Mutations in a minibinder against flavodoxin

The target is a bacterial flavodoxin: MSKIGIFYATGKGDTQKACEYLASKLTAEILPVKDAGSEDFLKFDLLILASPSYGFGELQKDWEAKLETLKNADLSGKKVAILAVGNQERHPDSFCGGTVEFLPCIKKAKLIGATPNDGYKFDHSQSFINGKFIGLAIDTKGDAAYEAKLDKWAKQLKAEL

The starting binder, which serves as the first reference, is: MEVLLAATTKNYILELRRGIKDGKIYYAVFVFDKEGNDGLPMEFKESEEKLAREVFYTLRDRGVKGLKEFLADKGEETLLEMAEQLEENQ

Modelled complex:
Amino acid sequence: MSKIGIFYATGKGDTQKACEYLASKLTAEILPVKDAGSEDFLKFDLLILASPSYGFGELQKDWEAKLETLKNADLSGKKVAILAVGNQERHPDSFCGGTVEFLPCIKKAKLIGATPNDGYKFDHSQSFINGKFIGLAIDTKGDAAYEAKLDKWAKQLKAEL
Amino acid sequence: MEVLLAATTKNYILELRRGIKDGKIYYAVFVFDKEGNDGLPMEFKESEEKLAREVFYTLRDRGVKGLKEFLADKGEETLLEMAEQLEENQ
């Protein structure tokens, strides 16, 4: 049985809440990334990397502080999925774009969980590549039904493991 | 956004655009497939205008393969990995 770990950064708790919901659907362990070391990243078959992400900005500060640790972890044979929390109304020109900063850090892993845009309105995003987000993008403030996207994504991730 | 440069190559439609985000100028290089779908948007800060133009011309003249070589030589790891995500299905 695949072991799933969710590593999250959060500002005001919206990302944490979304991750707690997702963890319940996946039977995943959940850790604040600020508390994670390289040994924690190595415990799991699927790592879910979750962060608020706005515009040109770096990832949330807790994830920014851990990117080097993630990059140095040997993720060979593992899978990674990315959950971005953005705000399509306030940042339509860079919706969930900052999560591309994970990409150099996970080169040895297999990136899974890319999704098409499903009903969100934005102008463009660096993380929307070749018609898909590199993971799942949700808007916890502008989309009261974001849990439905998490439900669908959980099924997708189980199929792609 | 304002289109500054445009080109059509064998495999792609390319545009260099300039816009304003949070009161600041930025640049973007868009790669569209032949059907007009967004393939890759690479964004550049105001201070990176020269890099944005070099990326556009490199794509125009040397394609995605040349772009990856150029980005690797420049040490642009995130842009390189974004270019790796771009898939040419033909």

All structures here are predicted, and every statement about binding is inferred from them rather than measured.

What happens when the binder takes K21R, F30I and E43L together?

Result: This candidate is far less likely to bind, by the model. In the reference, binder K21 rests on target F56 and binder F30 on target H124, while binder E43 hydrogen-bonds to target H124 and Q126. The candidate cannot be placed reliably on the target, and none of the three strand mutations can be blamed individually.

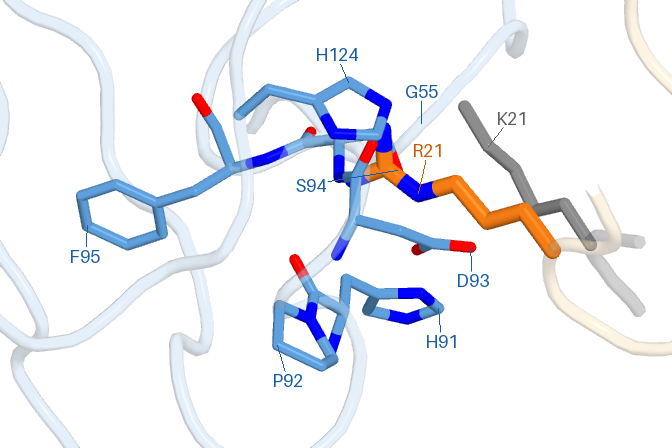
K21R is overlaid on the reference pose near target D93, S94 and H124, with the old side chain gray, the new one orange and target residues blue. Only one of the repeated predictions is pictured each time, with dashes for its possible hydrogen bonds; some don't hold up in repeat predictions, and the text doesn't count them.

What does E87T do in the binder's third helix?

Result: It is predicted to be severely damaging. Binder E87 has no consistent contact with the target, yet with threonine there the model finds no convincing complex. The contacts do not explain this loss.

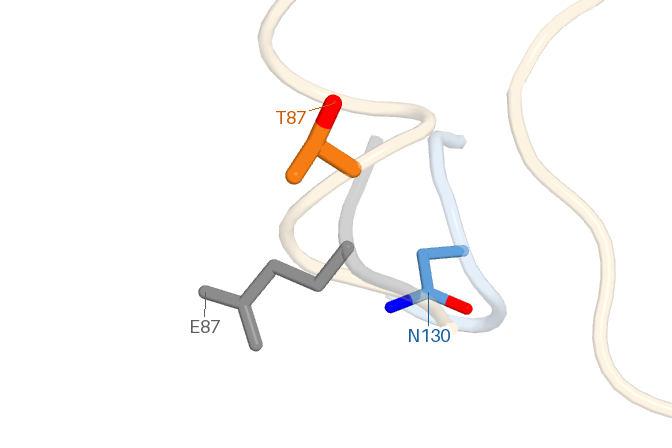
E87T is laid onto the reference pose beside target N130.

How does the binder fare with E43H, E81R and E87H?

Result: Predicted affinity is much lower. The candidate has no dependable pose, whereas in the reference binder E43 hydrogen-bonds to target H124 and binder E81 lies against target L103, P104 and K107. Arginine might repel that lysine, but three acidic residues change at once and their effects cannot be separated.

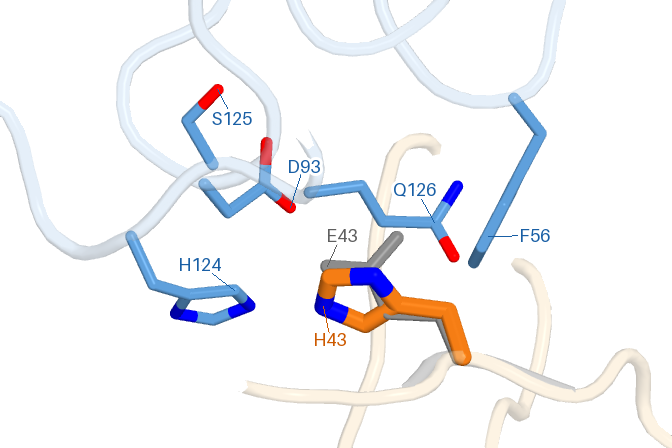
E43H is shown on the reference pose with target F56, H124 and Q126.

What follows from F30H in the binder's third strand?

Result: The mutation is predicted to impair binding greatly. Binder F30 sits against target H124, and with histidine in its place no clear binding arrangement emerges. A smaller, more polar ring may be a poorer cover for the target's histidine.

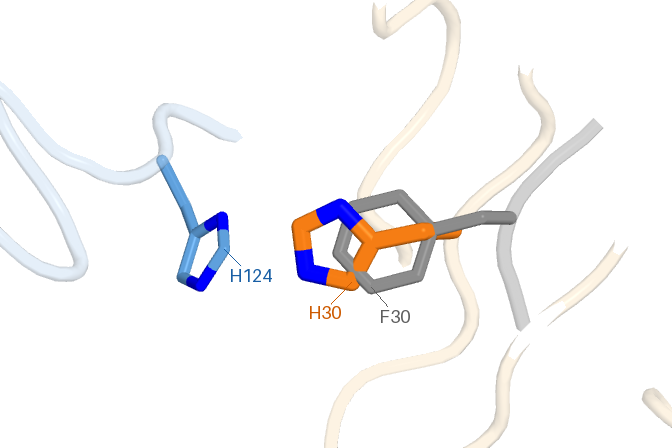
F30H appears next to target H124.

How does K21G, in the binder's second strand, compare?

Result: By the model, binding becomes far less likely. Binder K21 lays its long side chain against target F56, while the glycine candidate has no reliable placement. Glycine offers no side chain for packing and may also loosen the strand.

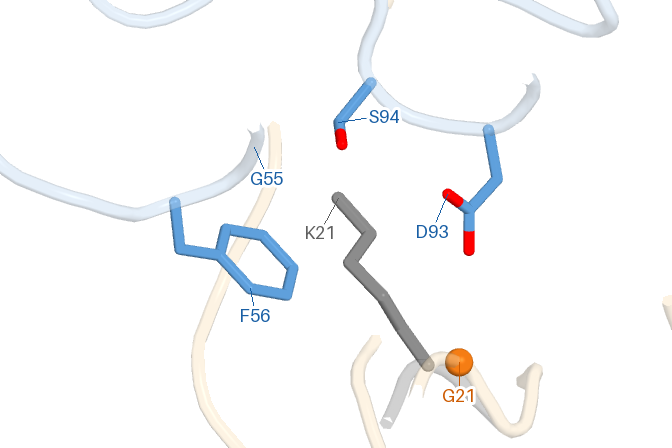
K21G is superimposed on the reference pose near target F56, D93 and S94.

What is the effect of M82R in the binder's third helix?

Result: Predicted affinity falls sharply. Binder M82 nestles among target V100, Q126 and I129, and the model cannot settle on a complex with arginine there. Burying a charge in this largely nonpolar patch is probably costly.

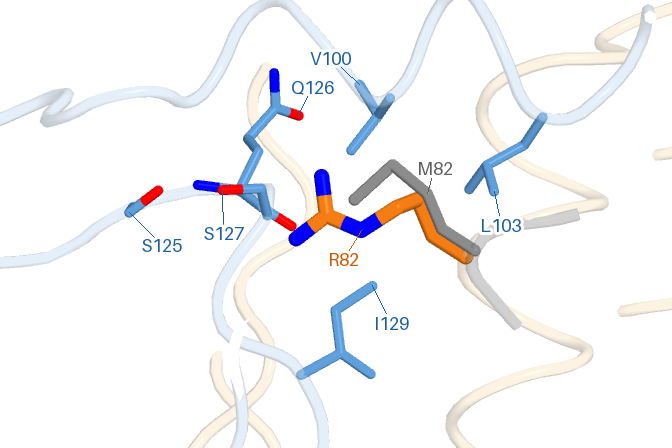
M82R is set on the reference pose among target V100, Q126 and I129.

What about T78M, one turn earlier in that helix?

Result: It is predicted to be highly damaging. Binder T78 touches target V100, whereas the methionine candidate yields no trustworthy pose. The site may lack room for a longer side chain, or may favor threonine's hydroxyl. The starting binder remains the reference.

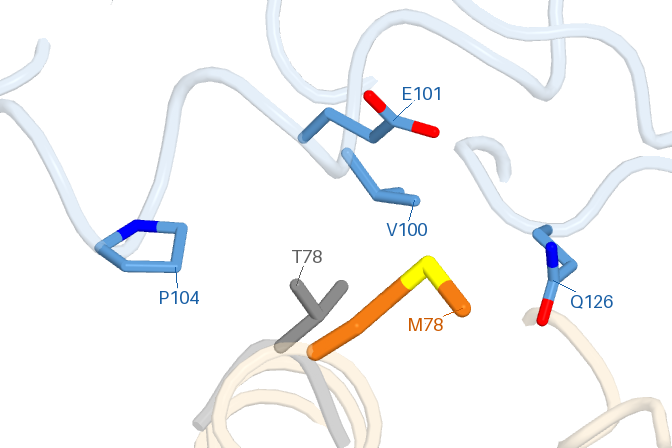
T78M is overlaid on the reference pose beside target V100, E101 and P104.

How does Q85Y, further along the helix, affect the binder?

Result: It is predicted to improve binding greatly, and this candidate becomes the reference. Binder Q85 touches only target I129, while tyrosine reaches target L111 and I134 as well. Its broad ring probably covers this hydrophobic patch better than a polar amide can. Elsewhere, binder L86 meets target I129, and binder Y26 loses contact with target F56.

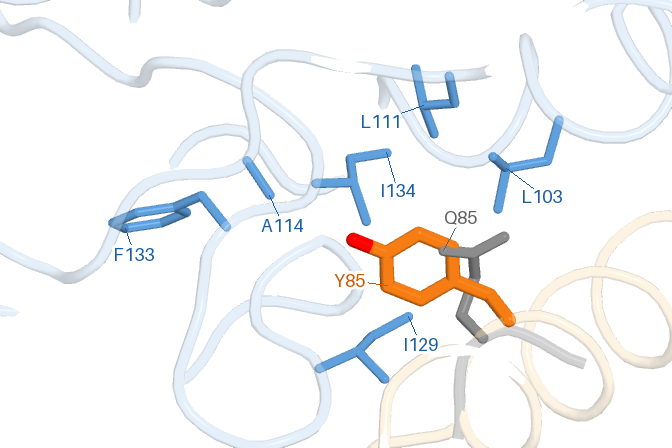
Q85Y is shown with target L111, I129 and I134.

With Y85 in place, what does M82D do to the binder?

Result: The candidate is much less likely to bind, by the model. Methionine's packing around target V100 gives way to a complex too uncertain to interpret. Both charges fare badly at binder position 82, which suggests a need for a nonpolar side chain.

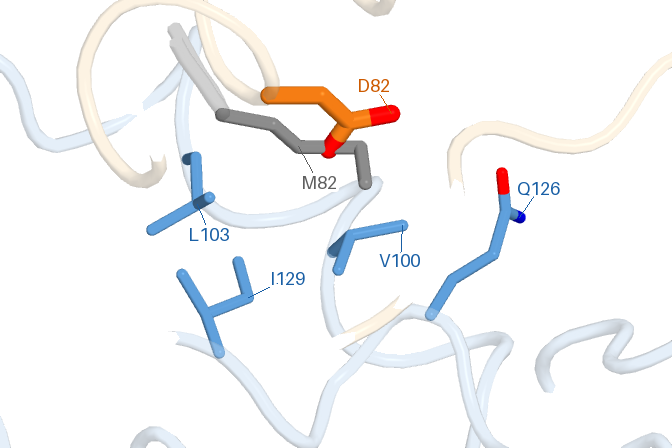
M82D is laid onto the reference pose near target V100, Q126 and I129.

What comes of P41V in the binder's fourth strand?

Result: Predicted affinity is much higher, so V41 joins Y85 in the reference. Proline lies against target Q126, whereas valine lies against target H124. Valine suits a strand and restores the backbone NH that proline lacks, which may help the strand fit the target. Binder L86 also trades packing against target N130 for a backbone hydrogen bond to it.

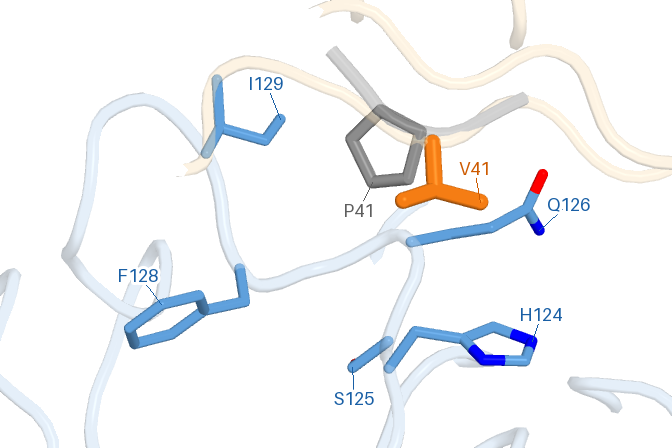
P41V appears alongside target H124, Q126 and I129.

How do Y26E, Y85M and N89T act together in the binder?

Result: They are predicted to impair binding and are not kept. Binder Y26, which in the current reference touches target F56 and hydrogen-bonds to target H124, becomes a glutamate near the like charge of target D93. Binder M85 keeps target I129 and I134 but exchanges L111 for L103. Binder T89 touches and hydrogen-bonds to target N130, where N89 makes a backbone hydrogen bond. Contacts from binder K21 to target D93 and binder L86 to target I129 disappear. Repulsion and lost aromatic packing are plausible causes, though neither is isolated.

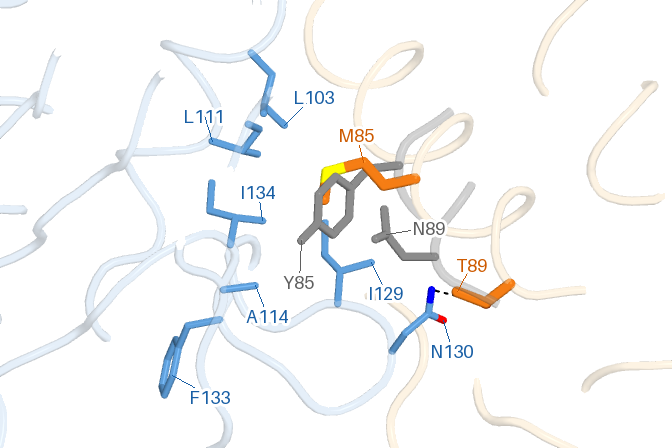
Y85M and N89T are shown with target L103, L111, I129, N130 and I134.

What does E81G change in the binder's third helix?

Result: It is predicted to be tolerated, with no clear gain, and the reference stands. Binder E81 lies against target L103 and P104 and forms a salt bridge with target K107, while glycine only grazes L103. Binder E84 picks up a salt bridge to that lysine, which may compensate.

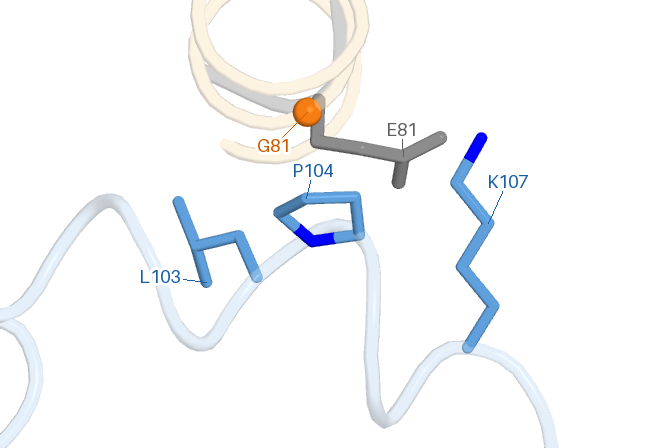
E81G is shown facing target L103, P104 and K107.

How does the binder respond to K21R alone?

Result: Predicted affinity is about the same, and lysine stays. Binder K21 touches target F56 and D93. Arginine keeps the F56 contact and engages D93 through a salt bridge and a hydrogen bond to its backbone, while binder D22 also meets target F56. The cost of shedding water may offset the new polar bonds.

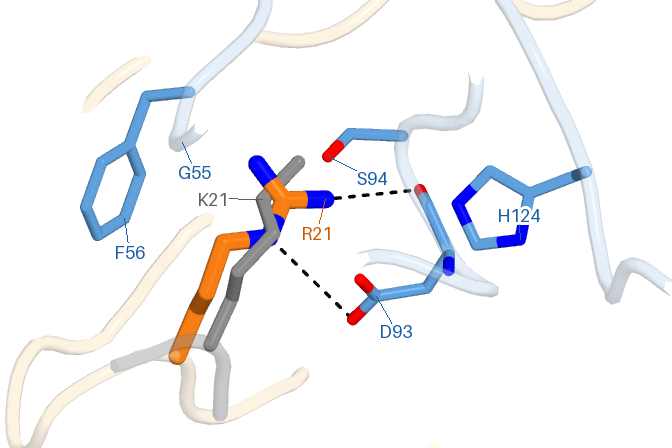
K21R appears among target F56, D93 and S94.

What happens with D38M, G39V and L86F in the binder?

Result: The combination is predicted to be advantageous and is carried into the reference. In a binder loop, D38 touches target F128 and shares a backbone hydrogen bond with target G131, whereas M38 rests on target H124. Binder V39 keeps glycine's backbone hydrogen bond to target N130 and adds packing there. Binder F86 retains leucine's contacts with target I129 and N130 and also adds packing against N130. Greater nonpolar coverage may explain the gain, but no single mutation can take the credit.

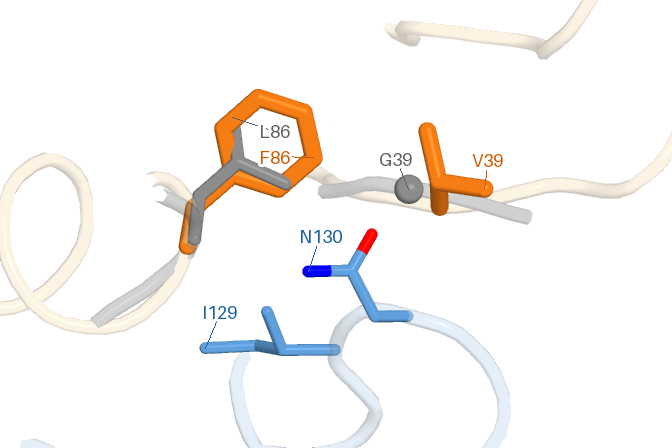
G39V and L86F are shown beside target I129 and N130.

Where does K21L leave the binder?

Result: It is about as likely to bind, by the model, so the reference holds. Leucine keeps target F56 but gives up lysine's contacts with target D93 and S94. Meanwhile, binder D22 hydrogen-bonds to target H91, and binder E43 touches target F56 and hydrogen-bonds to target S94. Taken with arginine and glycine, tested in earlier references, this suggests that packing matters more than charge here.

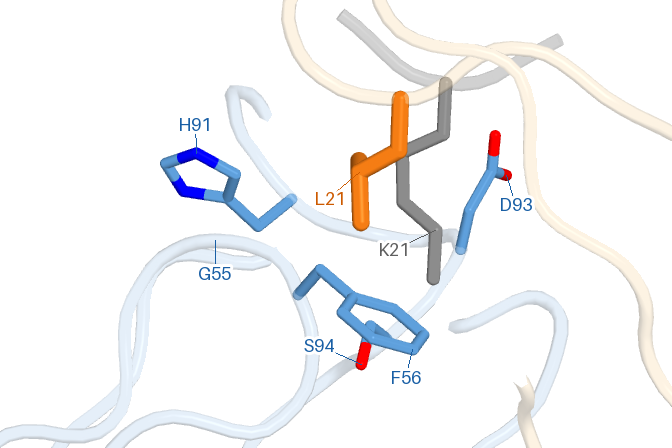
K21L is shown near target F56, H91, D93 and S94.

What is the effect of F30W on the binder?

Result: Predicted binding is essentially unchanged, and F30 stays. Both rings lie against target H124. Given the outcome with histidine, the position seems to favor a large, mostly nonpolar ring, with no evident benefit from extra bulk.

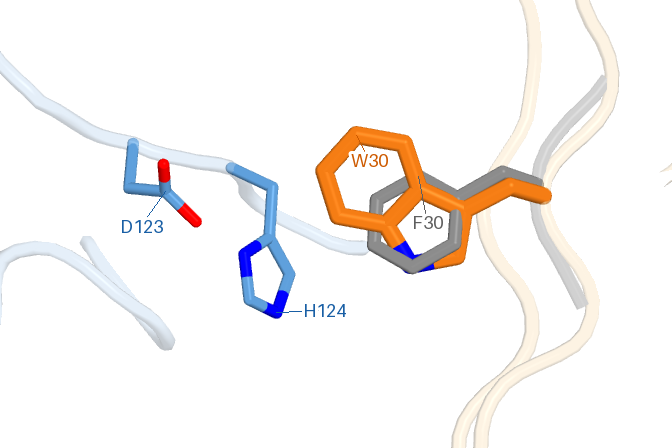
F30W appears beside target D123 and H124.

The best design overall carries D38M, G39V, P41V, Q85Y and L86F, and its predicted affinity is much higher than the starting binder's: MEVLLAATTKNYILELRRGIKDGKIYYAVFVFDKEGNMVLVMEFKESEEKLAREVFYTLRDRGVKGLKEFLADKGEETLLEMAEYFEENQ

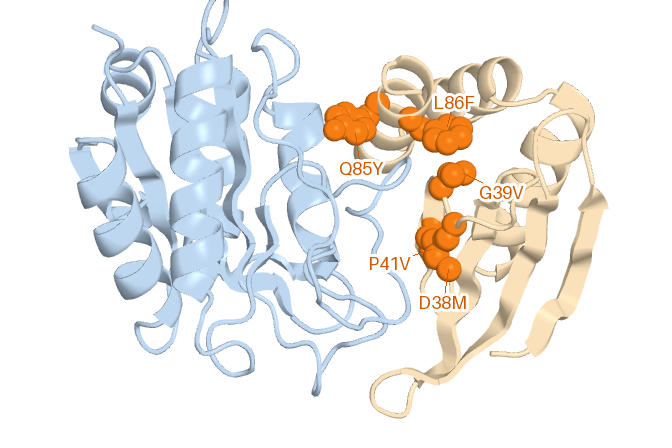
The whole final complex is shown with the target pale blue, the binder pale orange and the side chains that differ from the start as orange spheres.

The predictions favor a binder that covers the target's nonpolar patches with a helix and meets the target loop from H124 to N130 with a strand. The clearest gains come from tyrosine at binder position 85, over target L111, I129 and I134, and valine at binder position 41, against target H124. Hydrophobic residues at binder positions 38, 39 and 86 help as a group.

The model also favors keeping a large aromatic ring at binder position 30, methionine at 82, threonine at 78, and a side chain at 21 that reaches target F56. Binder Y26 and E43 supply hydrogen bonds to target H124, though neither is tested alone, while the side chain of binder E81 appears dispensable. In the binder, the predictions argue against a charge at 82, glycine at 21, histidine at 30, methionine at 78, threonine at 87 and, less certainly, an acidic residue at 26 near target D93.